Mutating a minibinder against the antidote protein HigA

The surface covered by this binder is a mostly helical patch of hydrophobic side chains, with an aspartate and a serine among them. It belongs to a HigA family addiction module antidote protein from Alphaproteobacteria, and the sequence used may represent just one domain.

Target sequence: MARSTAAVGPRDWLPNPTPADILLEDFLKPIGMSQTALAKAIGLPPRRINEIVRGKRAVSADIDLRLGRYWRLSDGFWLGLQNSYDLME

Starting minibinder, 92 residues: SLREEILELIRESLGELPRERDEPIFIVGIDVAGANVIVHVKLENGKLVDVFVRIINAGNLSEEQKEEIKNAVIEAVEEVVEEYREELEAAQ

Backbone model:
Amino acid sequence: MARSTAAVGPRDWLPNPTPADILLEDFLKPIGMSQTALAKAIGLPPRRINEIVRGKRAVSADIDLRLGRYWRLSDGFWLGLQNSYDLME
Amino acid sequence: SLREEILELIRESLGELPRERDEPIFIVGIDVAGANVIVHVKLENGKLVDVFVRIINAGNLSEEQKEEIKNAVIEAVEEVVEEYREELEAAQ
Repeated sequence: MARSTAAVGPRDWLPNPTPADILLEDFLKPIGMSQTALAKAIGLPPRRINEIVRGKRAVSADIDLRLGRYWRLSDGFWLGLQNSYDLME
Repeated sequence: SLREEILELIRESLGELPRERDEPIFIVGIDVAGANVIVHVKLENGKLVDVFVRIINAGNLSEEQKEEIKNAVIEAVEEVVEEYREELEAAQ
């Protein structure tokens, strides 16, 4: 049915996306979810999510686990992205 | 095999699709071959209408390996979603 044409588009070739970029572009925007709605869903203050999206706060282990439970991500998914980004800088 | 590994990961991640959220796009993240793979699964009326695959941290993968992973993920999603759809139809 919907075979093959899922675009491997410009986002695949972005040289070094931040965890903030990925959270905003690959998670929130595609499903139309606000930062406030996400914060409520995982039990955090909206300010915490906003700081992460703005690149002002790193993803902690606690937040990594909360996001993973919400979106079916492996434990350490966000921490791995964060570590990979830091090493490439 | 890589295809079998990916199928198992996708099946585990999509296991029981959450019905409470009624979201048009389900997001799955898996780690395979040293890369992080983000998958968007778009459903309409329980039917698969699109799959988007983004591969991250794939610096050690050739373009051929990336294409292999993408195709295996798409095939796995198609299989798992069809299994899920058949279960929903049987329950109605």

At the start, the binder lays a sheet across this patch. From its first strand, I25 meets target P30 and I31, and I27 meets target F27. Its second strand brings I38 against target D26, F27 and F77, while binder H40 and R54 make polar contacts with target D26.

Nothing here is measured in a lab: every structure and every effect is a computed prediction. Each round mutates the parent, meaning the best binder so far, and is compared with it.

Problem 1. Binder I25, on the first strand, rests against target P30 and I31. What does I25W do?

Solution. The predicted effect is negative, and the starting design remains the parent. The variant cannot be placed reliably on the target, so its contacts are unknown. A large aromatic ring may suit this spot less well than a compact aliphatic side chain.

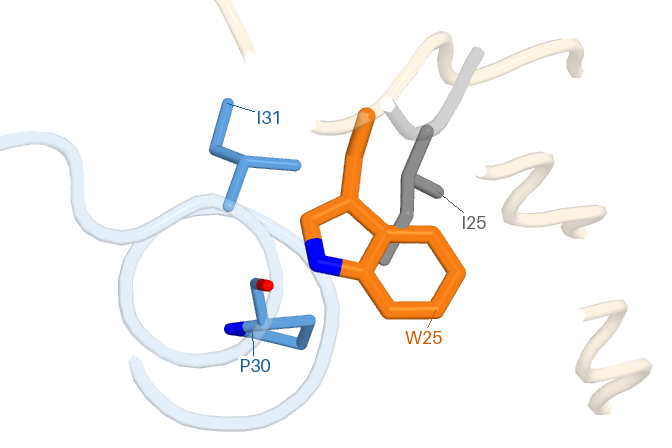
I25W beside target P30 and I31, with the old side chain in gray, the new one in orange and target residues in blue. Each close-up shows one of several predicted models, with close polar atoms joined by dashes; some don't hold up in repeat predictions, and the text doesn't count them.

Problem 2. On the second strand, binder N36 lies against target L81. How does N36F fare?

Solution. The modelled interaction gets stronger, and N36F joins the parent. The ring covers target F77, G80, L81 and S84, probably burying this largely nonpolar surface better than a small amide can. The first strand also gains backbone hydrogen bonds, from binder I27 to target R72 and from binder G29 to target S74.

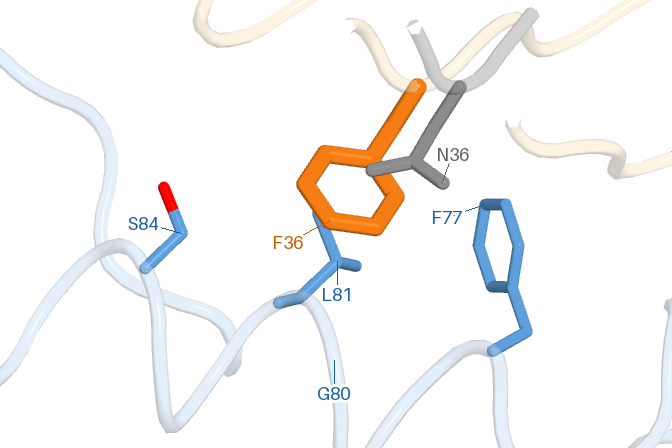
N36F with target F77, G80, L81 and S84.

Problem 3. Binder D22 sits in a loop and has no lasting contact with the target. What follows from D22P?

Solution. This mutation is expected to hurt and is dropped. The proline also stays clear of the target, but the binder shifts: its R21 leaves target Y70, and its I27 loses the backbone bond to target R72. Proline restricts the backbone, so it may bend the loop in a way that displaces its neighbors.

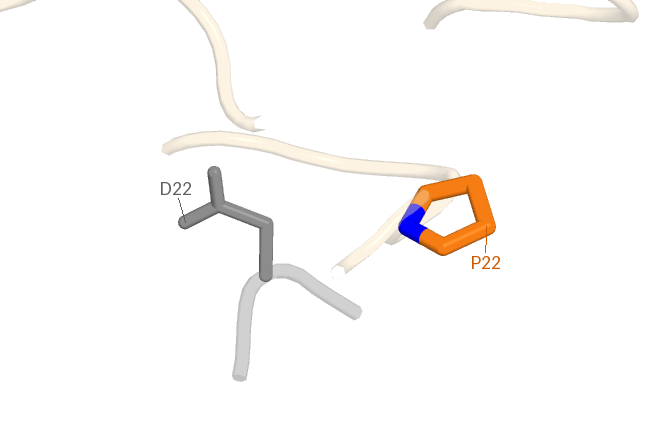
D22P, with the old binder laid onto the new pose and no target residue near enough to draw.

Problem 4. Binder I27 touches target F27 and W71 and bonds to the backbone of target R72. Binder F36 covers the patch around target F77, and binder F52, on the third strand, meets target A6. What is the effect of I27V/F36P/F52G?

Solution. The combination is expected to reduce affinity, so the parent stands. The binder moves, its V27 keeping only target F27 and its P36 only target F77, while its G52 grazes target R11. Replacing a well-packed ring with proline, a poor strand former, is a plausible cause, but this round cannot separate the three mutations.

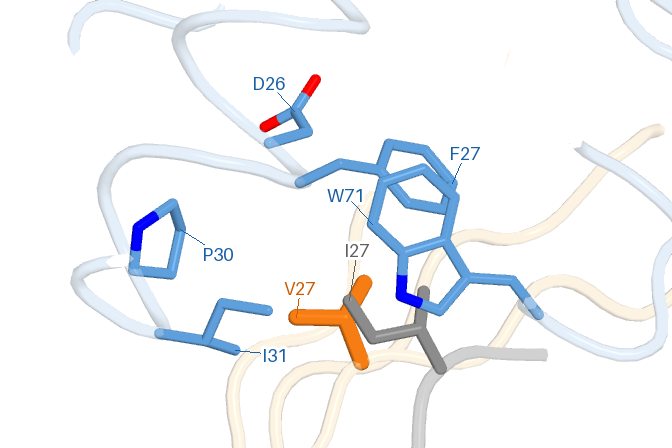
I27V with target D26, F27, P30, I31 and W71.

Problem 5. Binder F52 leans on target A6, near the target's N terminus. What happens with F52R alone?

Solution. The modelled interaction gets weaker, and phenylalanine stays. The arginine only brushes target T5 and A7, and hydrogen bonds from binder R21 to target Y70 and from binder G29 to target S74 disappear. The cost may come from introducing a long, charged side chain more than from removing the ring.

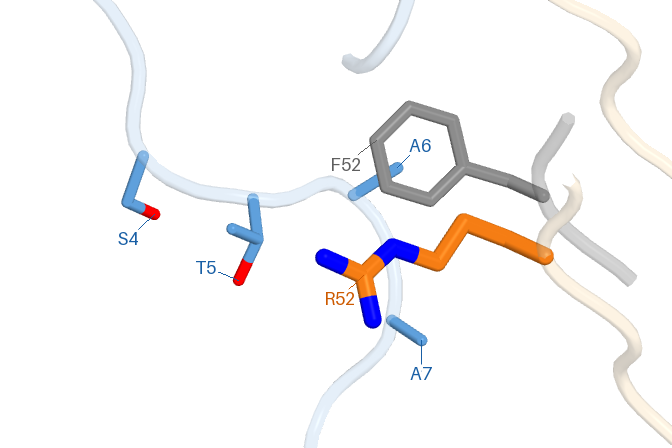
F52R near target S4, T5, A6 and A7.

Problem 6. Binder F36 covers target F77, G80, L81 and S84, binder R54 forms a salt bridge from the third strand to target D26, and binder K70 sits off the interface in the second helix. How does F36Y/R54K/K70N compare?

Solution. Its predicted effect is negative, and none of it is kept. Binder K54 preserves the salt bridge and N70 stays out of contact, but Y36 no longer reaches target S84, and the first strand loses contacts with target R72. The added hydroxyl might sit poorly on a nonpolar patch, although either other mutation could be responsible.

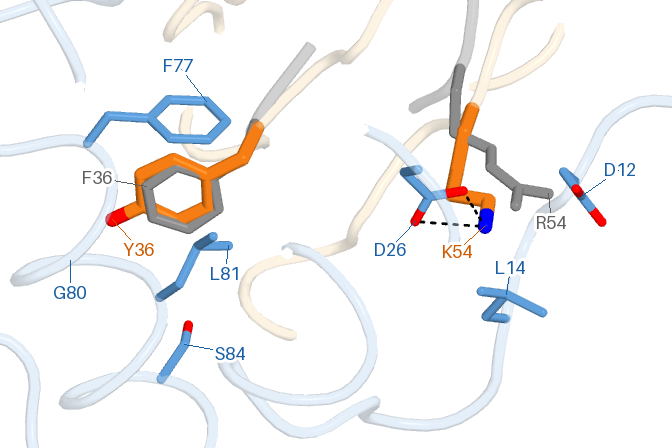
F36Y and R54K with target residues including D26, F77, G80, L81 and S84.

Problem 7. Binder H40, on the second strand, hydrogen-bonds to the backbone of target D26 and touches target P30. Binder S13, in the first helix, grazes target R72, and binder D50, on the third strand, skims target A2, R3 and S4. What does S13Q/H40I/D50W do?

Solution. The modelled interaction gets far weaker, and the parent is unchanged. No trustworthy placement of the binder emerges. An isoleucine side chain cannot make histidine's hydrogen bond, which makes H40I a suspect, though it is not tested alone.

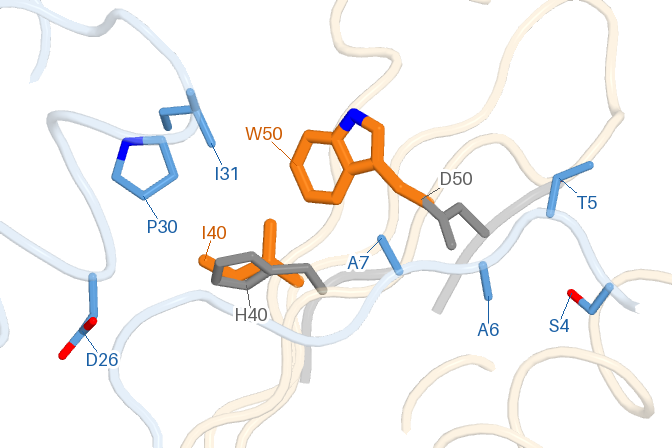
D50W and H40I with target S4 to A7, D26, P30 and I31.

Problem 8. Binder I74, in the second helix, makes no consistent target contact. What comes of I74Q?

Solution. It is expected to reduce affinity and is discarded. The glutamine just reaches target A6, while binder R21 loses target Y70 and binder G29 loses its bond to target S74. Perhaps a polar residue here loosens the packing of helix against sheet, disturbing the interface indirectly.

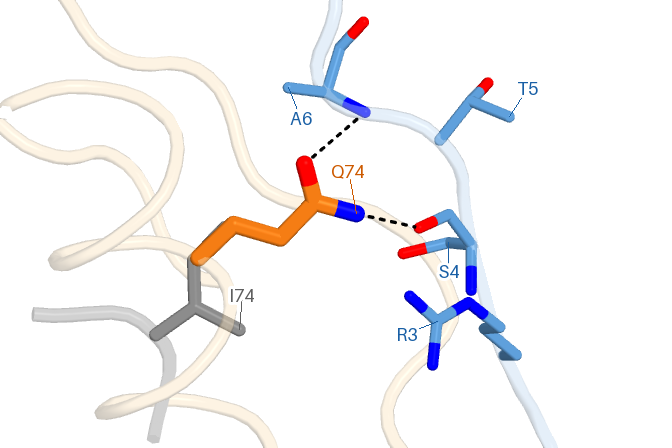
I74Q near target R3, S4, T5 and A6.

Problem 9. Binder Q65, in the same helix, also lies away from the target. What about Q65E?

Solution. The predicted effect is positive, and Q65E is carried forward. The glutamate finds no target partner, although binder R54 gains a hydrogen bond to the backbone of target R11. The contacts do not explain how the mutation brings this about.

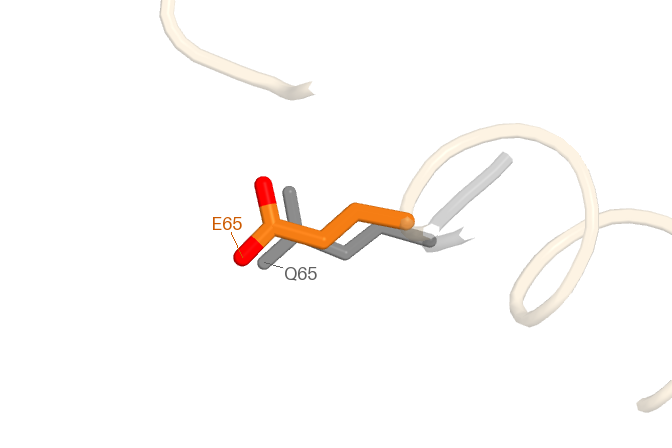
Q65E, with no target residue close enough to show.

Problem 10. Binder E12 and P18, in the first helix, have no regular target partners. Binder I27 touches target F27 and W71 and shares a backbone bond with target R72. How does E12R/P18L/I27V fare?

Solution. The set is expected to enhance affinity, and all three mutations enter the parent. In a shifted pose, binder V27 meets target F27, I31 and W71 without that backbone bond, and binder R19 gives up its hydrogen bonds to the target backbone. Target R72 now forms a salt bridge with binder E16, lies against binder L17 and grazes binder R12. Binder L18 makes no contact, but removing proline may let the helix settle against that target arginine. No single mutation can be credited.

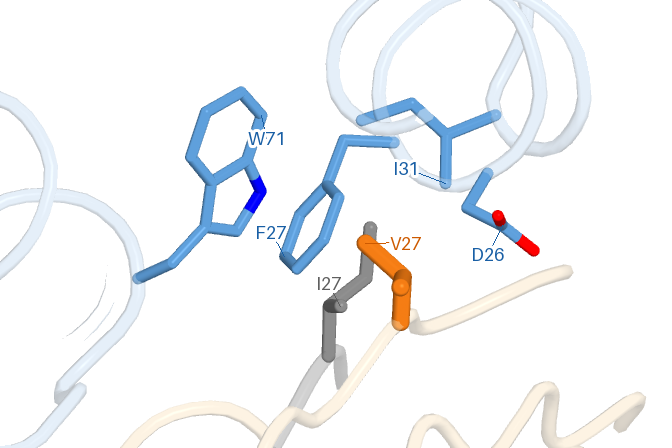
I27V with target D26, F27, I31 and W71.

Problem 11. In this parent, binder F52 lies against target G9 and P10. What does F52G do by itself?

Solution. The predicted effect is about neutral, so the parent keeps F52. Glycine loses those contacts at no evident cost, which suggests that the ring's hold on the target's N-terminal stretch contributes little in this pose.

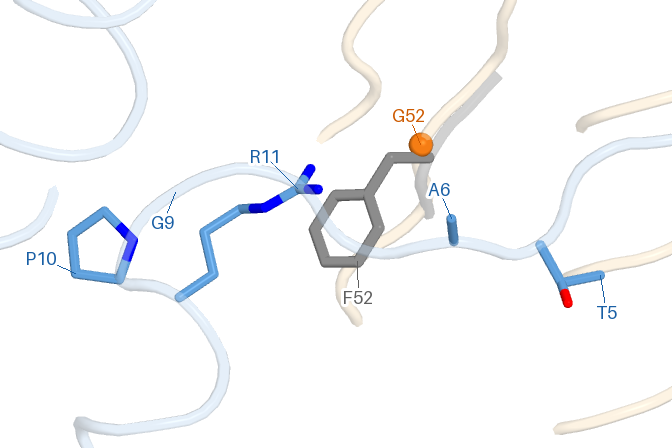
F52G with target T5, A6, G9, P10 and R11.

Problem 12. Binder G59, in the loop after the third strand, has no stable target contact. What is the effect of G59E?

Solution. The modelled interaction stays about the same, and the mutation is not adopted in this round. The glutamate reaches target M88, but methionine offers no complementary charge, so the added contact is probably worth little.

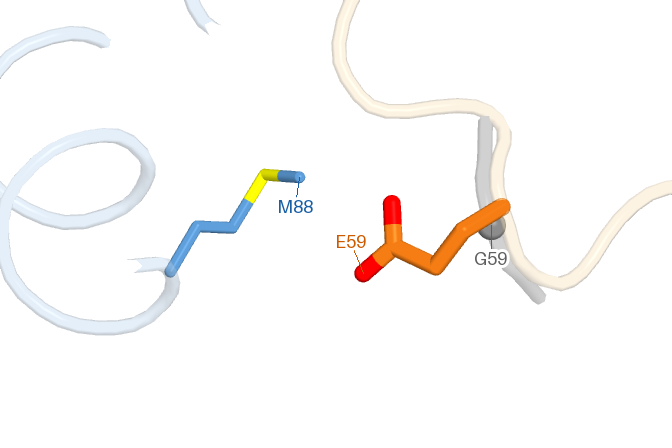
G59E beside target M88.

Problem 13. On the third strand, binder I56 sits against target P17 and I22, and binder V51 skims target S4. Binder I74 now lightly touches target R3. What happens with V51F/I56M/I74L?

Solution. These mutations are expected to hurt badly, and the parent stands. The complex is too uncertain for contacts to be read. All three residues remain hydrophobic, so shape is the likelier problem, whether at the interface or within the binder's own core.

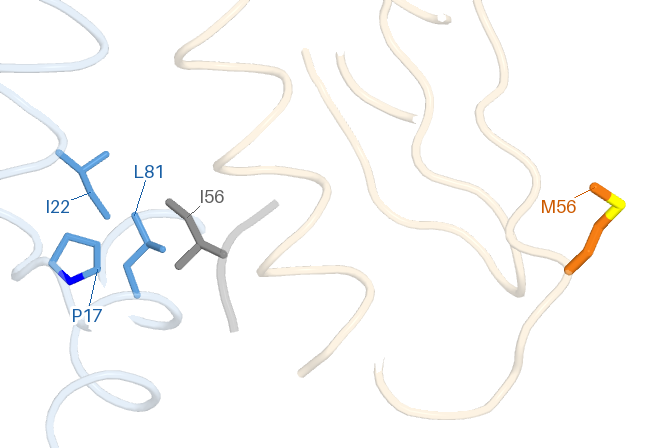
I56M with target P17, I22 and L81, the variant laid onto the parent's pose.

Problem 14. Binder I25 now rests on target I31 alone. How does I25F compare?

Solution. The modelled interaction gets weaker, and isoleucine is retained. The ring touches both target P30 and I31, so reaching more of the target is not sufficient. Taken with I25W, this suggests that the position prefers a smaller, branched side chain, a type that also suits strands well.

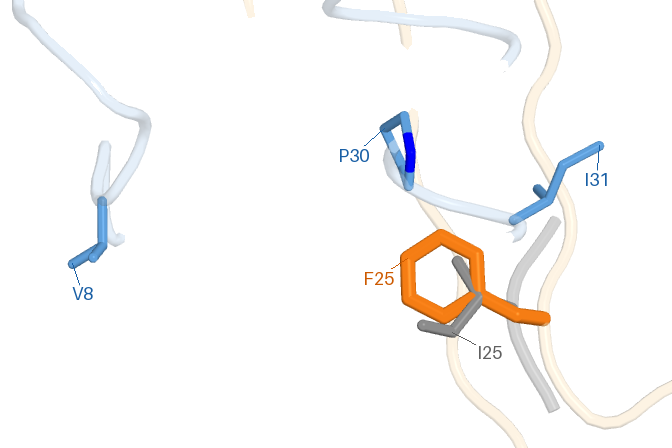
I25F with target V8, P30 and I31.

Problem 15. Binder F26, on the first strand, grazes target I31, while binder V39, on the second, and the loop residue G59 have no lasting target contacts. What does F26Y/V39A/G59E do?

Solution. The trio is expected to help and gives the new parent. Binder E59 meets target M88, while binder Y26 and A39 stay off the target. Since G59E alone is neutral on the same parent, the gain seems to need at least one of the other two. They may adjust the sheet's internal packing, but the contacts leave the reason open.

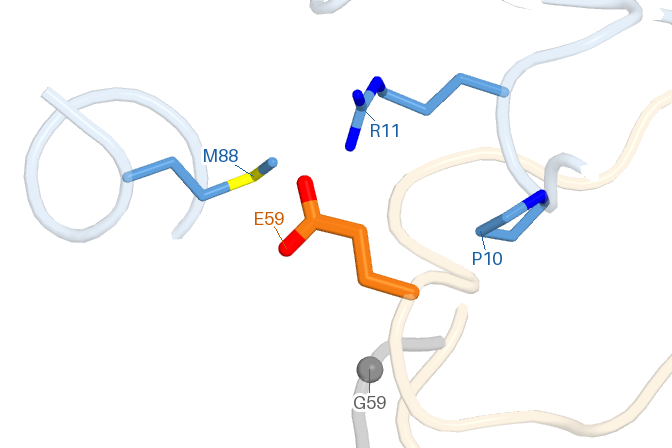
G59E with target P10, R11 and M88.

Problem 16. Binder L17 lies against target R72, binder R54 pairs with target D26, and binder A58 is a loop residue with no target partner. What follows from L17G/R54W/A58T?

Solution. The predicted effect is strongly negative, and the set is rejected. Binder W54 touches target R11 and D26 but cannot form a salt bridge, and binder T58 makes no contact. Target R72 gains a hydrogen bond with binder S13, yet hardly meets binder G17 and loses binder E16. Losing charge pairs at two separate sites probably explains much of the drop, though each mutation's share is unknown.

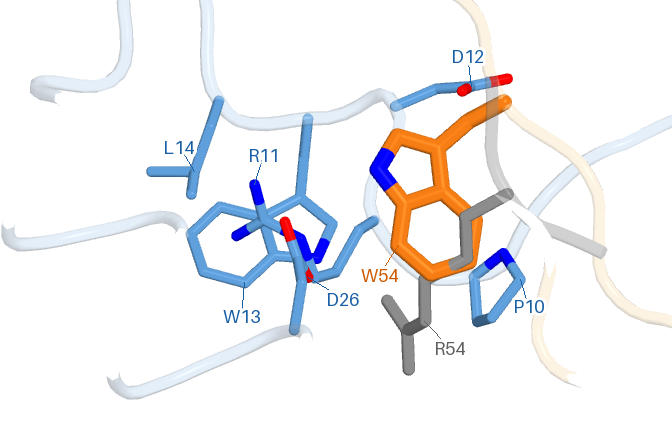
R54W with target P10 to L14 and D26.

Problem 17. Binder S13, in the first helix, sits against target R72. How does S13M fare?

Solution. It is expected to reduce affinity, so serine stays. Methionine touches target R72 and L73, and binder I25 gains target P30, so the contacts give no clear reason. A small side chain may simply fit better beside the arginine.

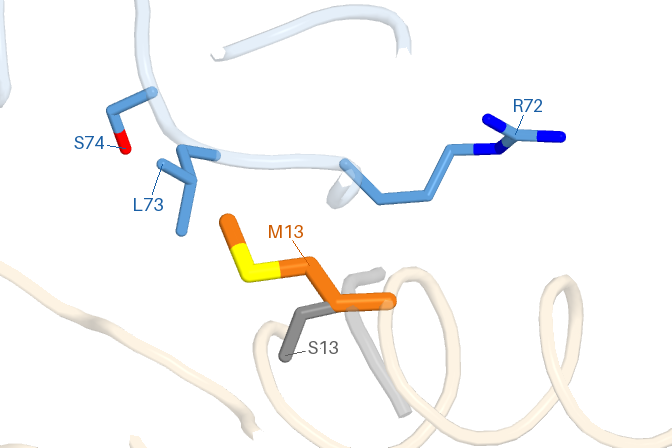
S13M with target R72, L73 and S74.

Problem 18. Binder S13 touches target R72. The binder's loop residue R21 lies on target Y70 and hydrogen-bonds to its backbone, close to the like charge of target R72. Binder I55, on the third strand, is out of contact. What is the effect of S13Y/R21M/I55M?

Solution. The modelled interaction gets much weaker, and the parent is kept. Binder Y13 still meets target R72, but binder E16 no longer packs there. Binder M21 only brushes target Y70, and binder M55 makes no contact. Any relief of charge repulsion seems outweighed, perhaps by the lost hydrogen bond or the bulk at position 13.

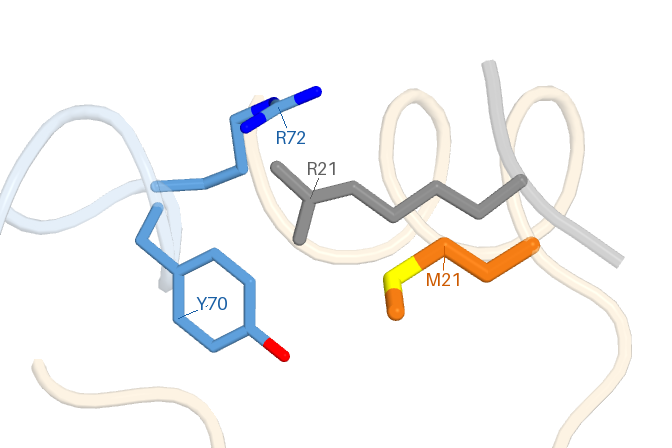
R21M with target Y70 and R72.

The best design is the parent made in round 15. It carries E12R/P18L/F26Y/I27V/N36F/V39A/G59E/Q65E, its interface is confidently predicted, and its modelled interaction is far stronger than that of the start.

Final sequence: SLREEILELIRRSLGELLRERDEPIYVVGIDVAGAFVIAHVKLENGKLVDVFVRIINAENLSEEEKEEIKNAVIEAVEEVVEEYREELEAAQ

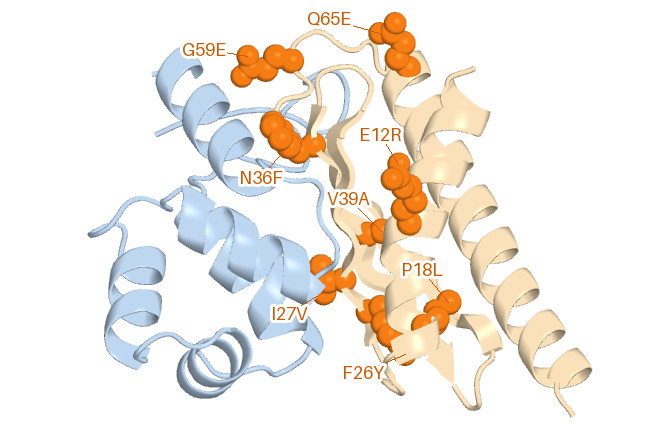
The whole final complex, with the target in pale blue, the binder in pale orange and side chains that differ from the start as orange spheres.

Against this target, the predictions favor a sheet with well-fitted hydrophobic side chains. The clearest case is phenylalanine at binder position 36, over target F77, G80 and L81. Branched aliphatic residues complete that face: binder I25 on target I31, binder V27 and I38 on target F27, and binder I56 on target P17 and I22.

Around it, the favored design supplies polar partners. Target D26 takes a positive charge from binder R54 and a hydrogen bond to its backbone from binder H40. Target R72 is met by the binder's acidic E16 and E20, with L17 and a small S13 alongside. Binder R21 bonds to the backbone of target Y70, and binder N57 to target S84. Most of these roles are inferred from modelled contacts and combined mutations.

The predictions disfavor aromatic rings at binder position 25, methionine at 13, proline at 22, arginine at 52 and glutamine at 74, as well as the tested combinations that replace binder R21, F36, H40, R54 or I56. They give little reward for extra contact alone, and they respond in both directions to residues that do not touch the target.